A binder to this DUF3572 family protein from Sphingomonadales must cover hydrophobic patches on helices while accommodating the charged side chains, many of them acidic, that surround them. Burying nonpolar surface is generally favorable, but stripping water from an unpaired charge is costly.

The target sequence was: MPGHDKSADRDERTPEVFALEALGWALTDEKRAERLLSLTGLTPERLRHGIDDRSVQAAVLDFLAGHEPDLVAAADALNTKPETLVAAAKELNA

The starting antibody Fv was: VH: EVQLVQSGAEVKKPGSSVKVSCKASGGSILFMLISWVRQAPGQGLEWMGAILPIFRRTNYAQKFQGRVTITADESTSTAYMELSSLRSEDTAVYYCARFQYGPSSRLYWGQGTLVTVSS VL: NFMLTQPHSVSESPGKTVTISCTRSSGSISKGNLQWYQQRPGSAPTTVIYEYNKRPSGVPDRFSGSIDSSSNSASLTISGLKTEDEADYYCQSLRFSDLLAVFGGGTKLTVL

Co-folded model of the target and the binder:
């Protein structure tokens, strides 16, 4: 029967899911939402119509990766590690 | 601080529809995840569905799929829940609520709207 | 999808401590976001815990939240029970990526 090492902390969320969850976290604070739009250049309309685009998803995670306090806070809120969000950003940018 | 204010109680006949409103004051609903939750007399909280207006995306609980429609009007900061083909079992208090990550408020629930379905 | 299971009722005396559990049926309790709501009779629910263990402004520090990965559960702990704490309590998990909320069945707390 299959036996597995289950001790490793593995997050099954995809980079797309992490981007959407990170966006959800960023949107709940008005100042943070405004910073996201300002720093990424995304508009509400672009997000609305293009959230399934890898480039939009990457931009959301790149926003976090570019500011360590937000990255740490987002990782905490999503119950994950900062390096996991950075890896997701890298994968979307590949 | 954002407050959610719902429309008043309604009495409906079986087979009809009801549309309950939920107005957000103190901010735009564009970024809010607005959920609808109902509670029949003596029962627990039952999630019906949600809308995220920035994406114009909805998700509905399977039990209500095909009978519920959740919409938002960004210009009035108001969300709506419409439930069709009403039956007596739909008698409940209907709440809107904002569910989100990040700091929370005790006031993220609307006051509730009693919908009574009776002949 | 998954379920959250709570005891139907708990009771305890004023001044004592009570713990209400919330067990997730599949997937990890530590994934996503978890809240606790208090609902007094005739009133809308109010948030007493968000993000597993954080309190909104105005919630007394005798309310605390925790998770236990080994039992795949979250807990709401109320110490120094007061008669005003008598209410129904619901846990709720949020999966923002698909706009899904899942409620526990609720726990009636009686303070005797």
């Amino acid at each position: 029967m299959p036996g597995h090492d289950k001790s490793a902390d593995r997050d099954e969320r995809t980079p797309e899911v992490f981007a959407l969850e990170a966006l959800g976290w960023a949107l709940t604070d008005e100042k943070r939402a405004e910073r996201l739009l300002s720093l990424t250049g995304l508009t509400p309309e672009r997000l609305r119509h293009g959230i399934d685009d890898r480039s939009v998803q990457a931009a959301v995670l790149d926003f976090l990766a570019g500011h360590e306090p937000d990255l740490v806070a987002a990782a905490d809120a999503l119950n994950t590690k900062p390096e996991t969000l950075v890896a997701a950003a890298k994968e979307l940018n590949a | 601080e954002v407050q959610l204010v719902q429309s008043g109680a309604e009495v409906k006949k079986p087979g009809s529809s009801v549309k309950v409103s939920c107005k957000a004051s103190g901010g735009s609903i564009l970024f809010m995840l607005i959920s609808w939750v109902r509670q029949a007399p003596g029962q627990g909280l039952e999630w019906m569905g949600a809308i995220l207006p920035i994406f114009r995306r909805t998700n509905y609980a399977q039990k209500f799929q095909g009978r519920v429609t959740i919409t938002a009007d960004e210009s009035t900061s108001t969300a709506y829940m419409e439930l069709s083909s009403l039956r007596s079992e739909d008698t409940a208090v209907y709440y809107c609520a904002r569910f989100q990550y990040g700091p929370s408020s005790r006031l993220y629930w609307g006051q509730g709207t009693l919908v009574t379905v009776s002949s | 999808n998954f379920m959250l299971t709570q005891p139907h009722s708990v009771s305890e005396s004023p001044g004592k401590t009570v713990t209400i559990s919330c067990t997730r049926s599949s997937g990890s309790i530590s994934k996503g976001n978890l809240q606790w709501y208090q609902q007094r009779p005739g009133s809308a629910p109010t948030t007493v815990i968000y993000e597993y263990n954080k309190r909104p402004s105005g919630v007394p520090d005798r309310f605390s939240g925790s998770i236990d990965s080994s039992s795949n559960s979250a807990s709401l702990t109320i110490s120094g029970l007061k008669t005003e704490d008598e209410a129904d309590y619901y846990c709720q998990s949020l999966r923002f990526s698909d706009l899904l909320a899942v409620f526990g069945g609720g726990t009636k707390l009686t303070v005797l």

All structures and binding outcomes described here were computed, and none was measured. HC and LC mark the antibody's heavy and light chains, each numbered sequentially, and residues without a chain label belong to the target.

In the starting model, CDR-H2 lay against P44, L47 and R48, while CDR-H3 and CDR-L3 met the helix running from E21 to T28. The other light-chain loops reached D11 and the stretch from D76 to N79.

In round 1, HC Q100->E + HC Y101->N was predicted to impair binding. Within CDR-H3, HC Q100 had rested on T28, while HC Y101 had hydrogen-bonded to E21 and packed against E21, W25 and L78. The variant could not be placed reliably on the target. Either losing the ring or adding an acid could have been responsible.

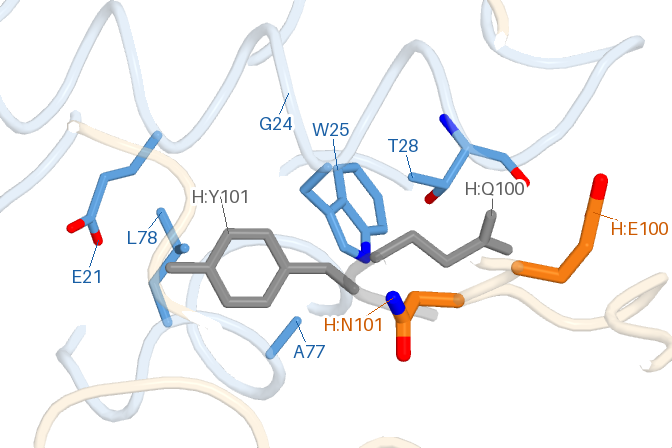
HC Q100->E + HC Y101->N is shown near E21, W25, T28 and L78, with old side chains in gray, new ones in orange and target residues in blue. The close-ups each come from a single predicted structure, whose polar contacts are dashed; a bond that most other predictions lack is treated as absent in the text.

Round 2 made LC F96->M in the starting design and was expected to reduce affinity. This CDR-L3 phenylalanine had covered G24, with its backbone hydrogen-bonded to E21. Glycine leaves a shallow hollow on a helix, which a flat ring may fill better than a flexible chain, although there was no dependable model of the mutant complex to confirm this.

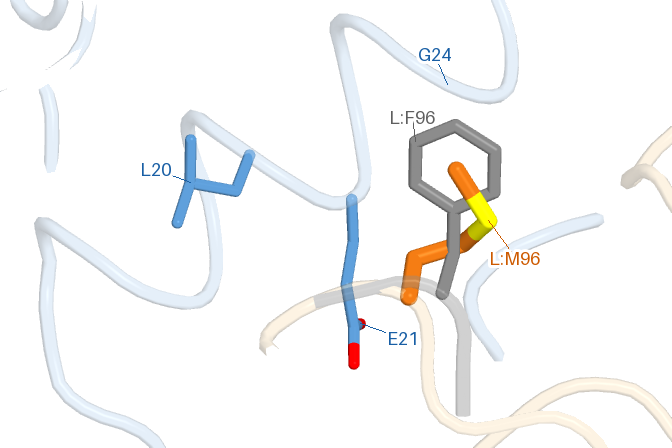
LC F96->M is shown with L20, E21 and G24.

Impaired binding was also predicted for HC Q100->D in round 3. The glutamine had touched T28, but the placement of the aspartate variant was uncertain. Because D29 and E30 immediately follow T28, an added negative charge may have been unwelcome. The starting design remained the running best.

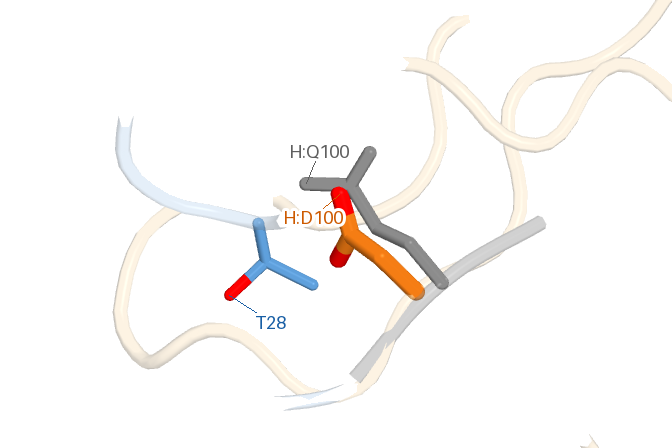
HC Q100->D is shown beside T28.

Round 4 combined HC R57->K + LC K31->H, and the pair was predicted to improve binding. In CDR-H2, HC R57 had formed a salt bridge with D52, whereas the lysine found no lasting partner. In CDR-L1, LC K31 had paired with D11 but sat close to the positive R13; the histidine packed against both. HC Y101 also gained contact with A77. A mostly neutral ring may suit a loop of mixed charge, though neither mutation was tested alone. Both were carried forward.

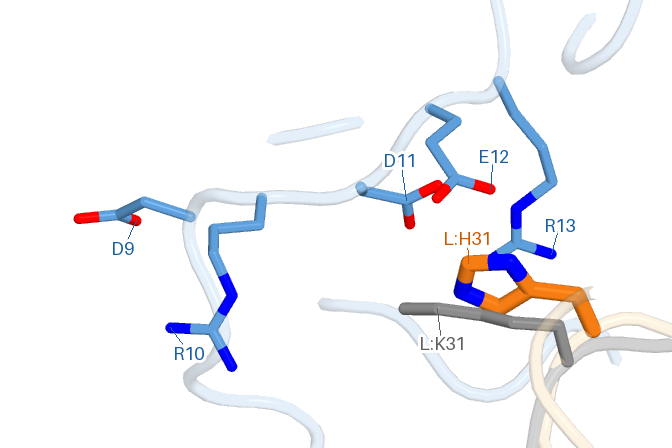
LC K31->H is shown against the target segment from D9 to R13.

On this new running best, LC F96->M was expected to reduce affinity in round 5. Methionine preserved the backbone hydrogen bond to E21 and packed on both E21 and G24, while HC I54 picked up L27. These contacts did not account for the decline.

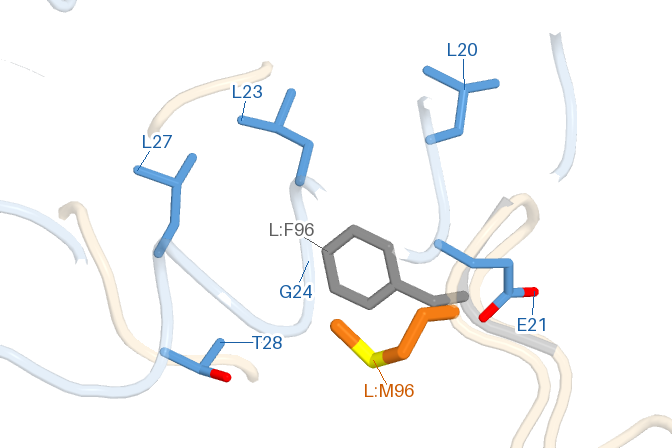
LC F96->M is shown near E21, G24, L27 and T28.

Round 6 tried LC F96->N, which was predicted to impair binding severely. Where phenylalanine had lain over G24, the asparagine variant gave no trustworthy arrangement. A small polar amide was probably a poorer cover for this helix face than either phenylalanine or methionine.

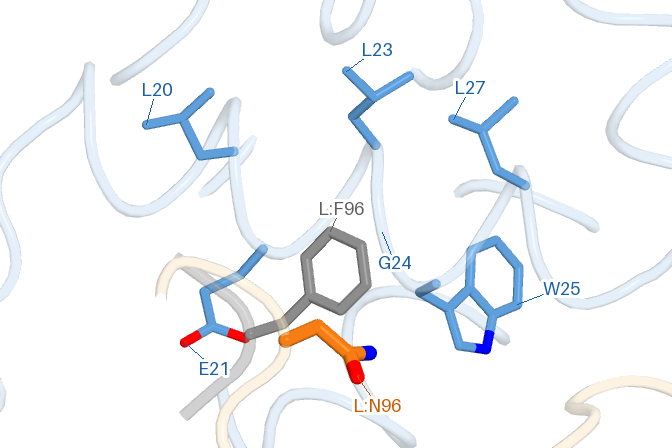
LC F96->N is shown with L20, E21, G24 and W25.

For HC R56->Y + LC H31->E in round 7, the expectation was reduced affinity. The CDR-H2 tyrosine replaced a like-charge encounter with R48 by a hydrogen bond and still packed there, an apparently favorable exchange. The glutamate, however, gave up the histidine's packing on D11 and R13 and put a negative charge near D11. That repulsion may have outweighed any benefit, but the two effects were not separated.

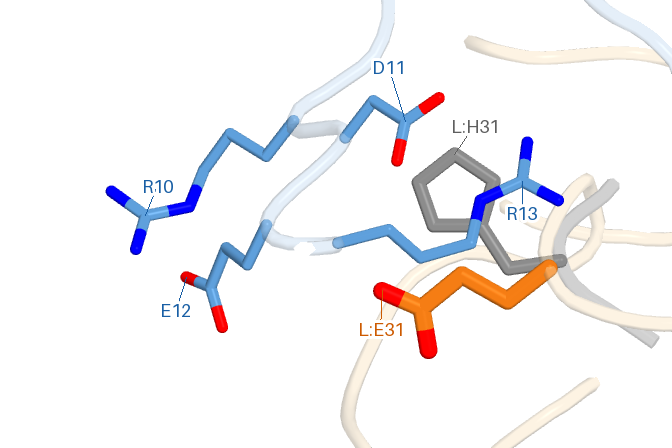
LC H31->E is shown with R10, D11, E12 and R13.

Round 8 introduced HC F55->M, which was predicted to improve binding greatly. The CDR-H2 phenylalanine had contacted L23, L47 and I51; methionine lay against L27, L47 and R48, and the antibody shifted on the target. The backbone of HC S28 gained a hydrogen bond to E30, HC F31 moved from L27 to E30, and HC L33 met T28. Meanwhile, HC Q100 lost its packing on T28 and HC Y101 its hydrogen bond to E21.

A flexible hydrophobic chain plausibly fitted among the leucines in a way the rigid ring could not, letting the neighboring loops settle differently. This variant became the running best.

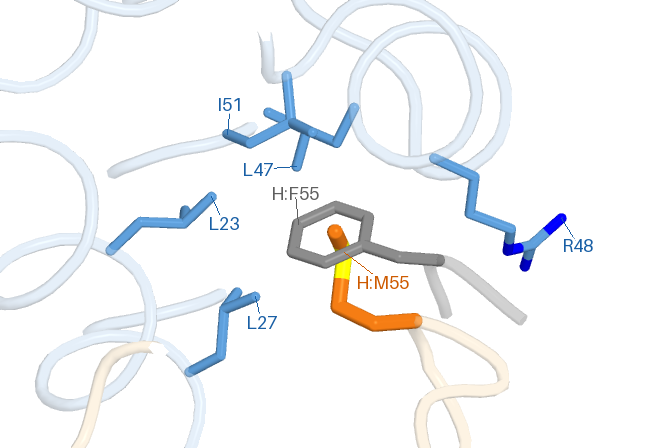
HC F55->M is shown among L23, L27, L47, R48 and I51.

In round 9, HC L52->M + LC R95->K was expected to reduce affinity. HC L52 in CDR-H2 had packed on L27, but methionine only grazed G24 and T28. At LC position 95, arginine and lysine alike scarcely reached E21. Despite some new packing elsewhere, the HC S28 bond to E30 and the HC L33 contact with T28 disappeared, suggesting that these conservative changes had disturbed the fit.

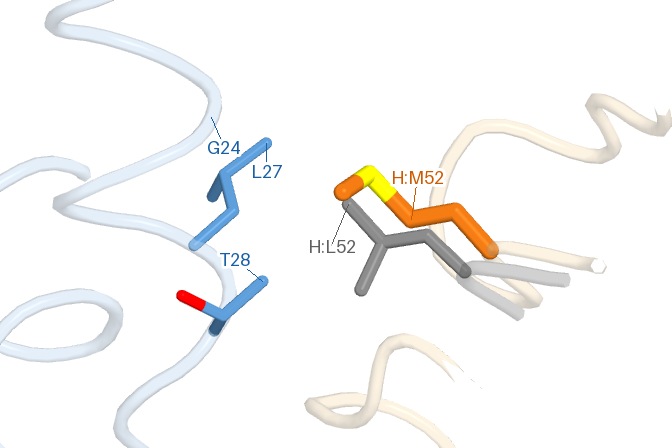
HC L52->M is shown near G24, L27 and T28.

Round 10 returned to LC F96->M, and predicted binding was essentially unchanged. By now the phenylalanine contacted E21, G24, W25 and L78, of which methionine kept only G24. The antibody shifted, and new packing of HC Y101 on W25 and A77 may have offset losses here and in the heavy chain. The cost of a mutation thus appeared to depend on its background. The running best kept LC F96.

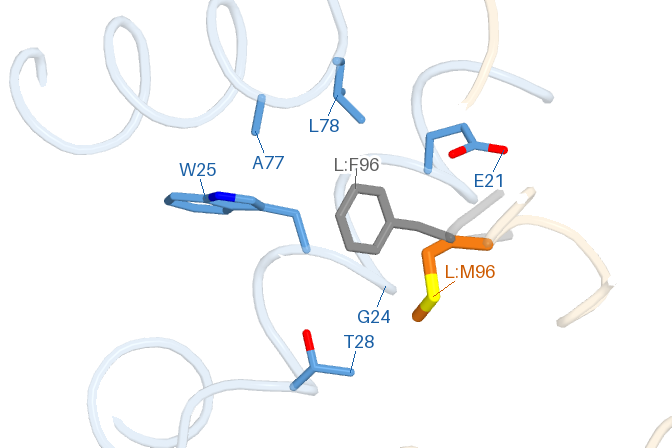
LC F96->M is shown with E21, G24, W25 and L78.

The mutations of round 11, HC I54->T + LC H31->F, were predicted to impair binding. Threonine retained the isoleucine's packing on L27 and P44 and its backbone bond to R48. Phenylalanine kept the contact with R13 and added V17 and E21. Elsewhere, HC S28 lost its bond to E30, and HC M55 exchanged R48 for L23. A smaller, more polar residue on a hydrophobic patch was one possible cause, though the phenylalanine could also have contributed.

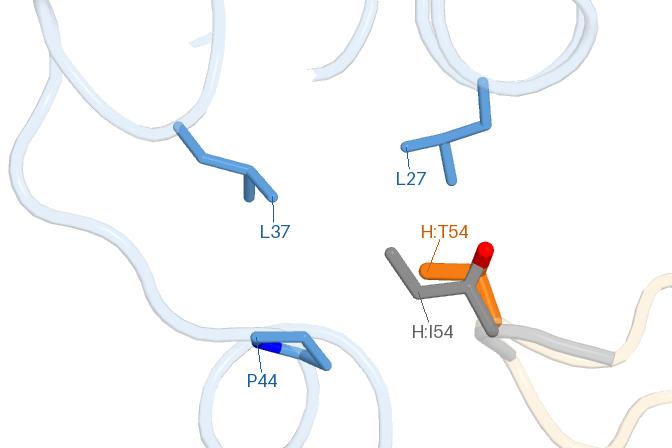
HC I54->T is shown beside L27, L37 and P44.

Round 12 paired LC E51->F + LC F96->Y and was expected to enhance affinity. In CDR-L2, glutamate had packed on A77, while phenylalanine covered both D76 and A77. The CDR-L3 tyrosine kept the contacts with E21, G24 and W25 and reached T28 instead of L78. LC N33 lost a hydrogen bond to the A77 backbone. Removing an acid from the neighborhood of D76 while keeping a ring over G24 offered a reasonable explanation, but the gain belonged to the pair. Both entered the running best.

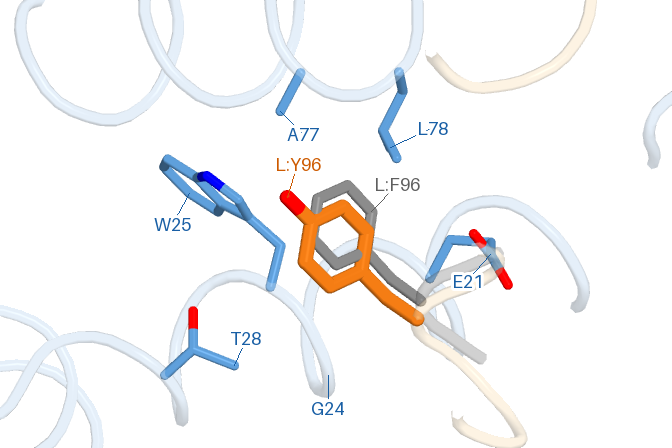
LC F96->Y is shown with E21, G24, W25, T28 and L78.

With HC L52->T + LC N33->Q in round 13, affinity was expected to be sharply reduced. Both original residues made only glancing contacts, as did the threonine, while the longer CDR-L1 glutamine hydrogen-bonded to T28. The antibody moved, bringing HC F31 and HC I54 onto L37 and separating HC S28 from E30, HC L33 from T28 and HC I54 from L27. The new hydrogen bond apparently could not repay that displacement.

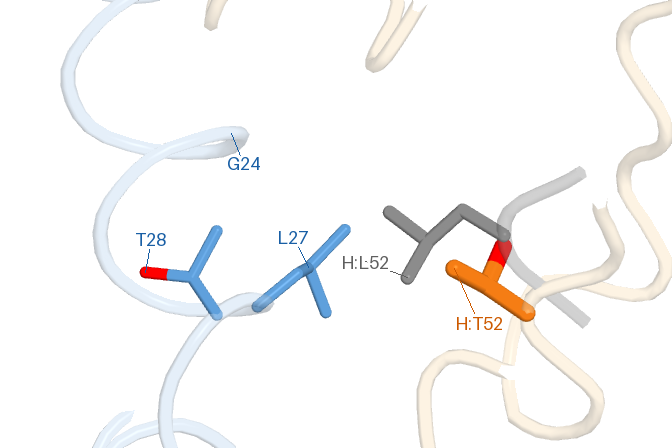
HC L52->T is shown with G24, L27 and T28.

Round 14 tested HC Q100->Y + LC G32->K, a combination predicted to impair binding markedly. Tyrosine preserved the hydrogen bond that HC Q100 now made to D29 and added packing there. Lysine formed a salt bridge with D76, where the CDR-L1 glycine had only brushed the surface. However, LC H31 lost R13, LC F51 lost D76 and HC M55 lost R48. The added bulk may have pushed established contacts apart.

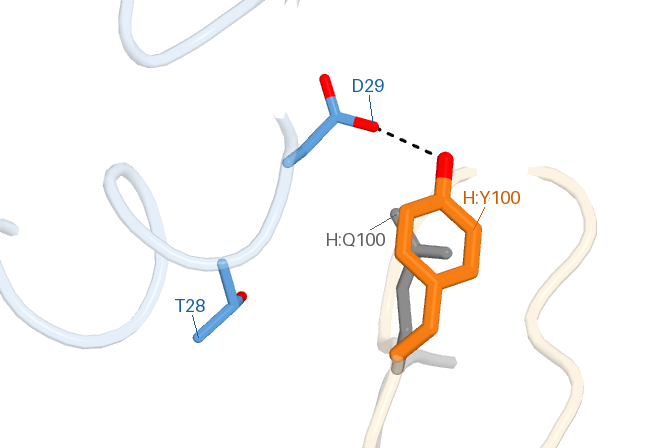
HC Q100->Y is shown next to T28 and D29.

In round 15, HC R56->Q + HC R98->Y was expected to reduce affinity greatly. Glutamine still packed on R48 and removed the like-charge pairing. In CDR-H3, however, HC R98 had hydrogen-bonded to the T28 backbone, and tyrosine hardly touched that residue. The HC Q100 bond to D29 and the LC F51 contact with D76 also vanished. Loss of the CDR-H3 hydrogen bonds seemed the likelier cause, although it was not isolated.

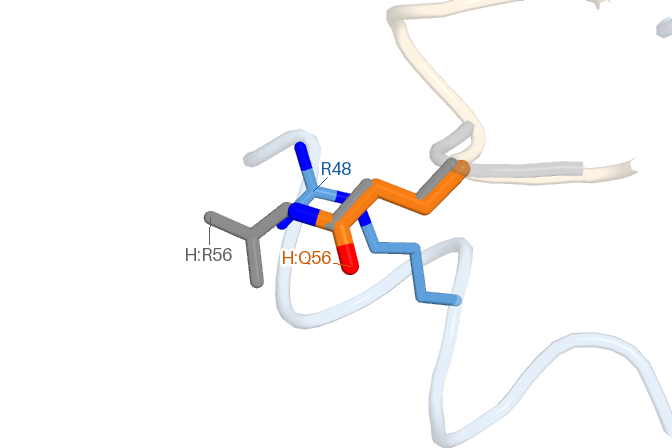
HC R56->Q is shown beside R48.

The best design overall was that of round 12, carrying HC F55->M + HC R57->K + LC K31->H + LC E51->F + LC F96->Y. Its interface was modelled with confidence, and it was predicted to bind far better than the start.

Its sequence was: VH: EVQLVQSGAEVKKPGSSVKVSCKASGGSILFMLISWVRQAPGQGLEWMGAILPIMRKTNYAQKFQGRVTITADESTSTAYMELSSLRSEDTAVYYCARFQYGPSSRLYWGQGTLVTVSS VL: NFMLTQPHSVSESPGKTVTISCTRSSGSISHGNLQWYQQRPGSAPTTVIYFYNKRPSGVPDRFSGSIDSSSNSASLTISGLKTEDEADYYCQSLRYSDLLAVFGGGTKLTVL

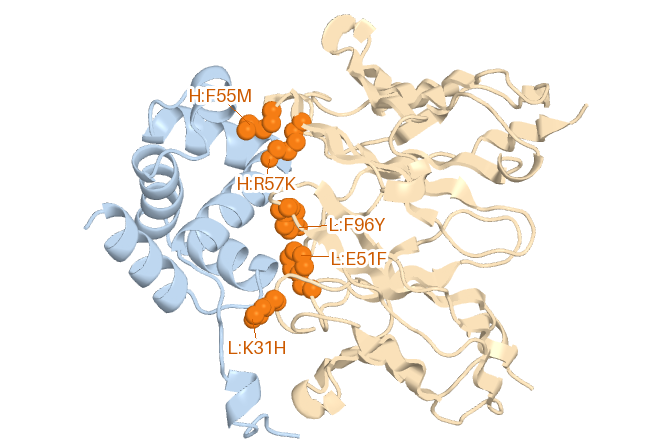
The whole final complex is shown with the target in pale blue, the binder in pale orange and the side chains that differ from the start as orange spheres.

Against this target, the predictions favored hydrophobic side chains on the patch formed by L27, P44 and L47: isoleucine at HC 54 and, most clearly, flexible methionine at HC 55. They favored an aromatic ring at LC 96 over G24, with LC S97 hydrogen-bonded to E21. On the evidence of paired mutations, they also preferred histidine at LC 31 beside R13 and phenylalanine at LC 51 against D76 and A77. Polar contacts completed the preferred interface, linking HC R98 to T28, HC Q100 to D29, the HC S28 backbone to E30 and LC K54 to D76.

The predictions disfavored an acid at HC 100 and a small polar residue at LC 96. Less certainly, because the changes came in pairs, they argued against an acid at LC 31, longer side chains at LC 32 and LC 33, and replacement of HC L52, HC R98 or HC Y101. A new hydrogen bond or salt bridge brought no predicted advantage when the surrounding contacts were lost along the way.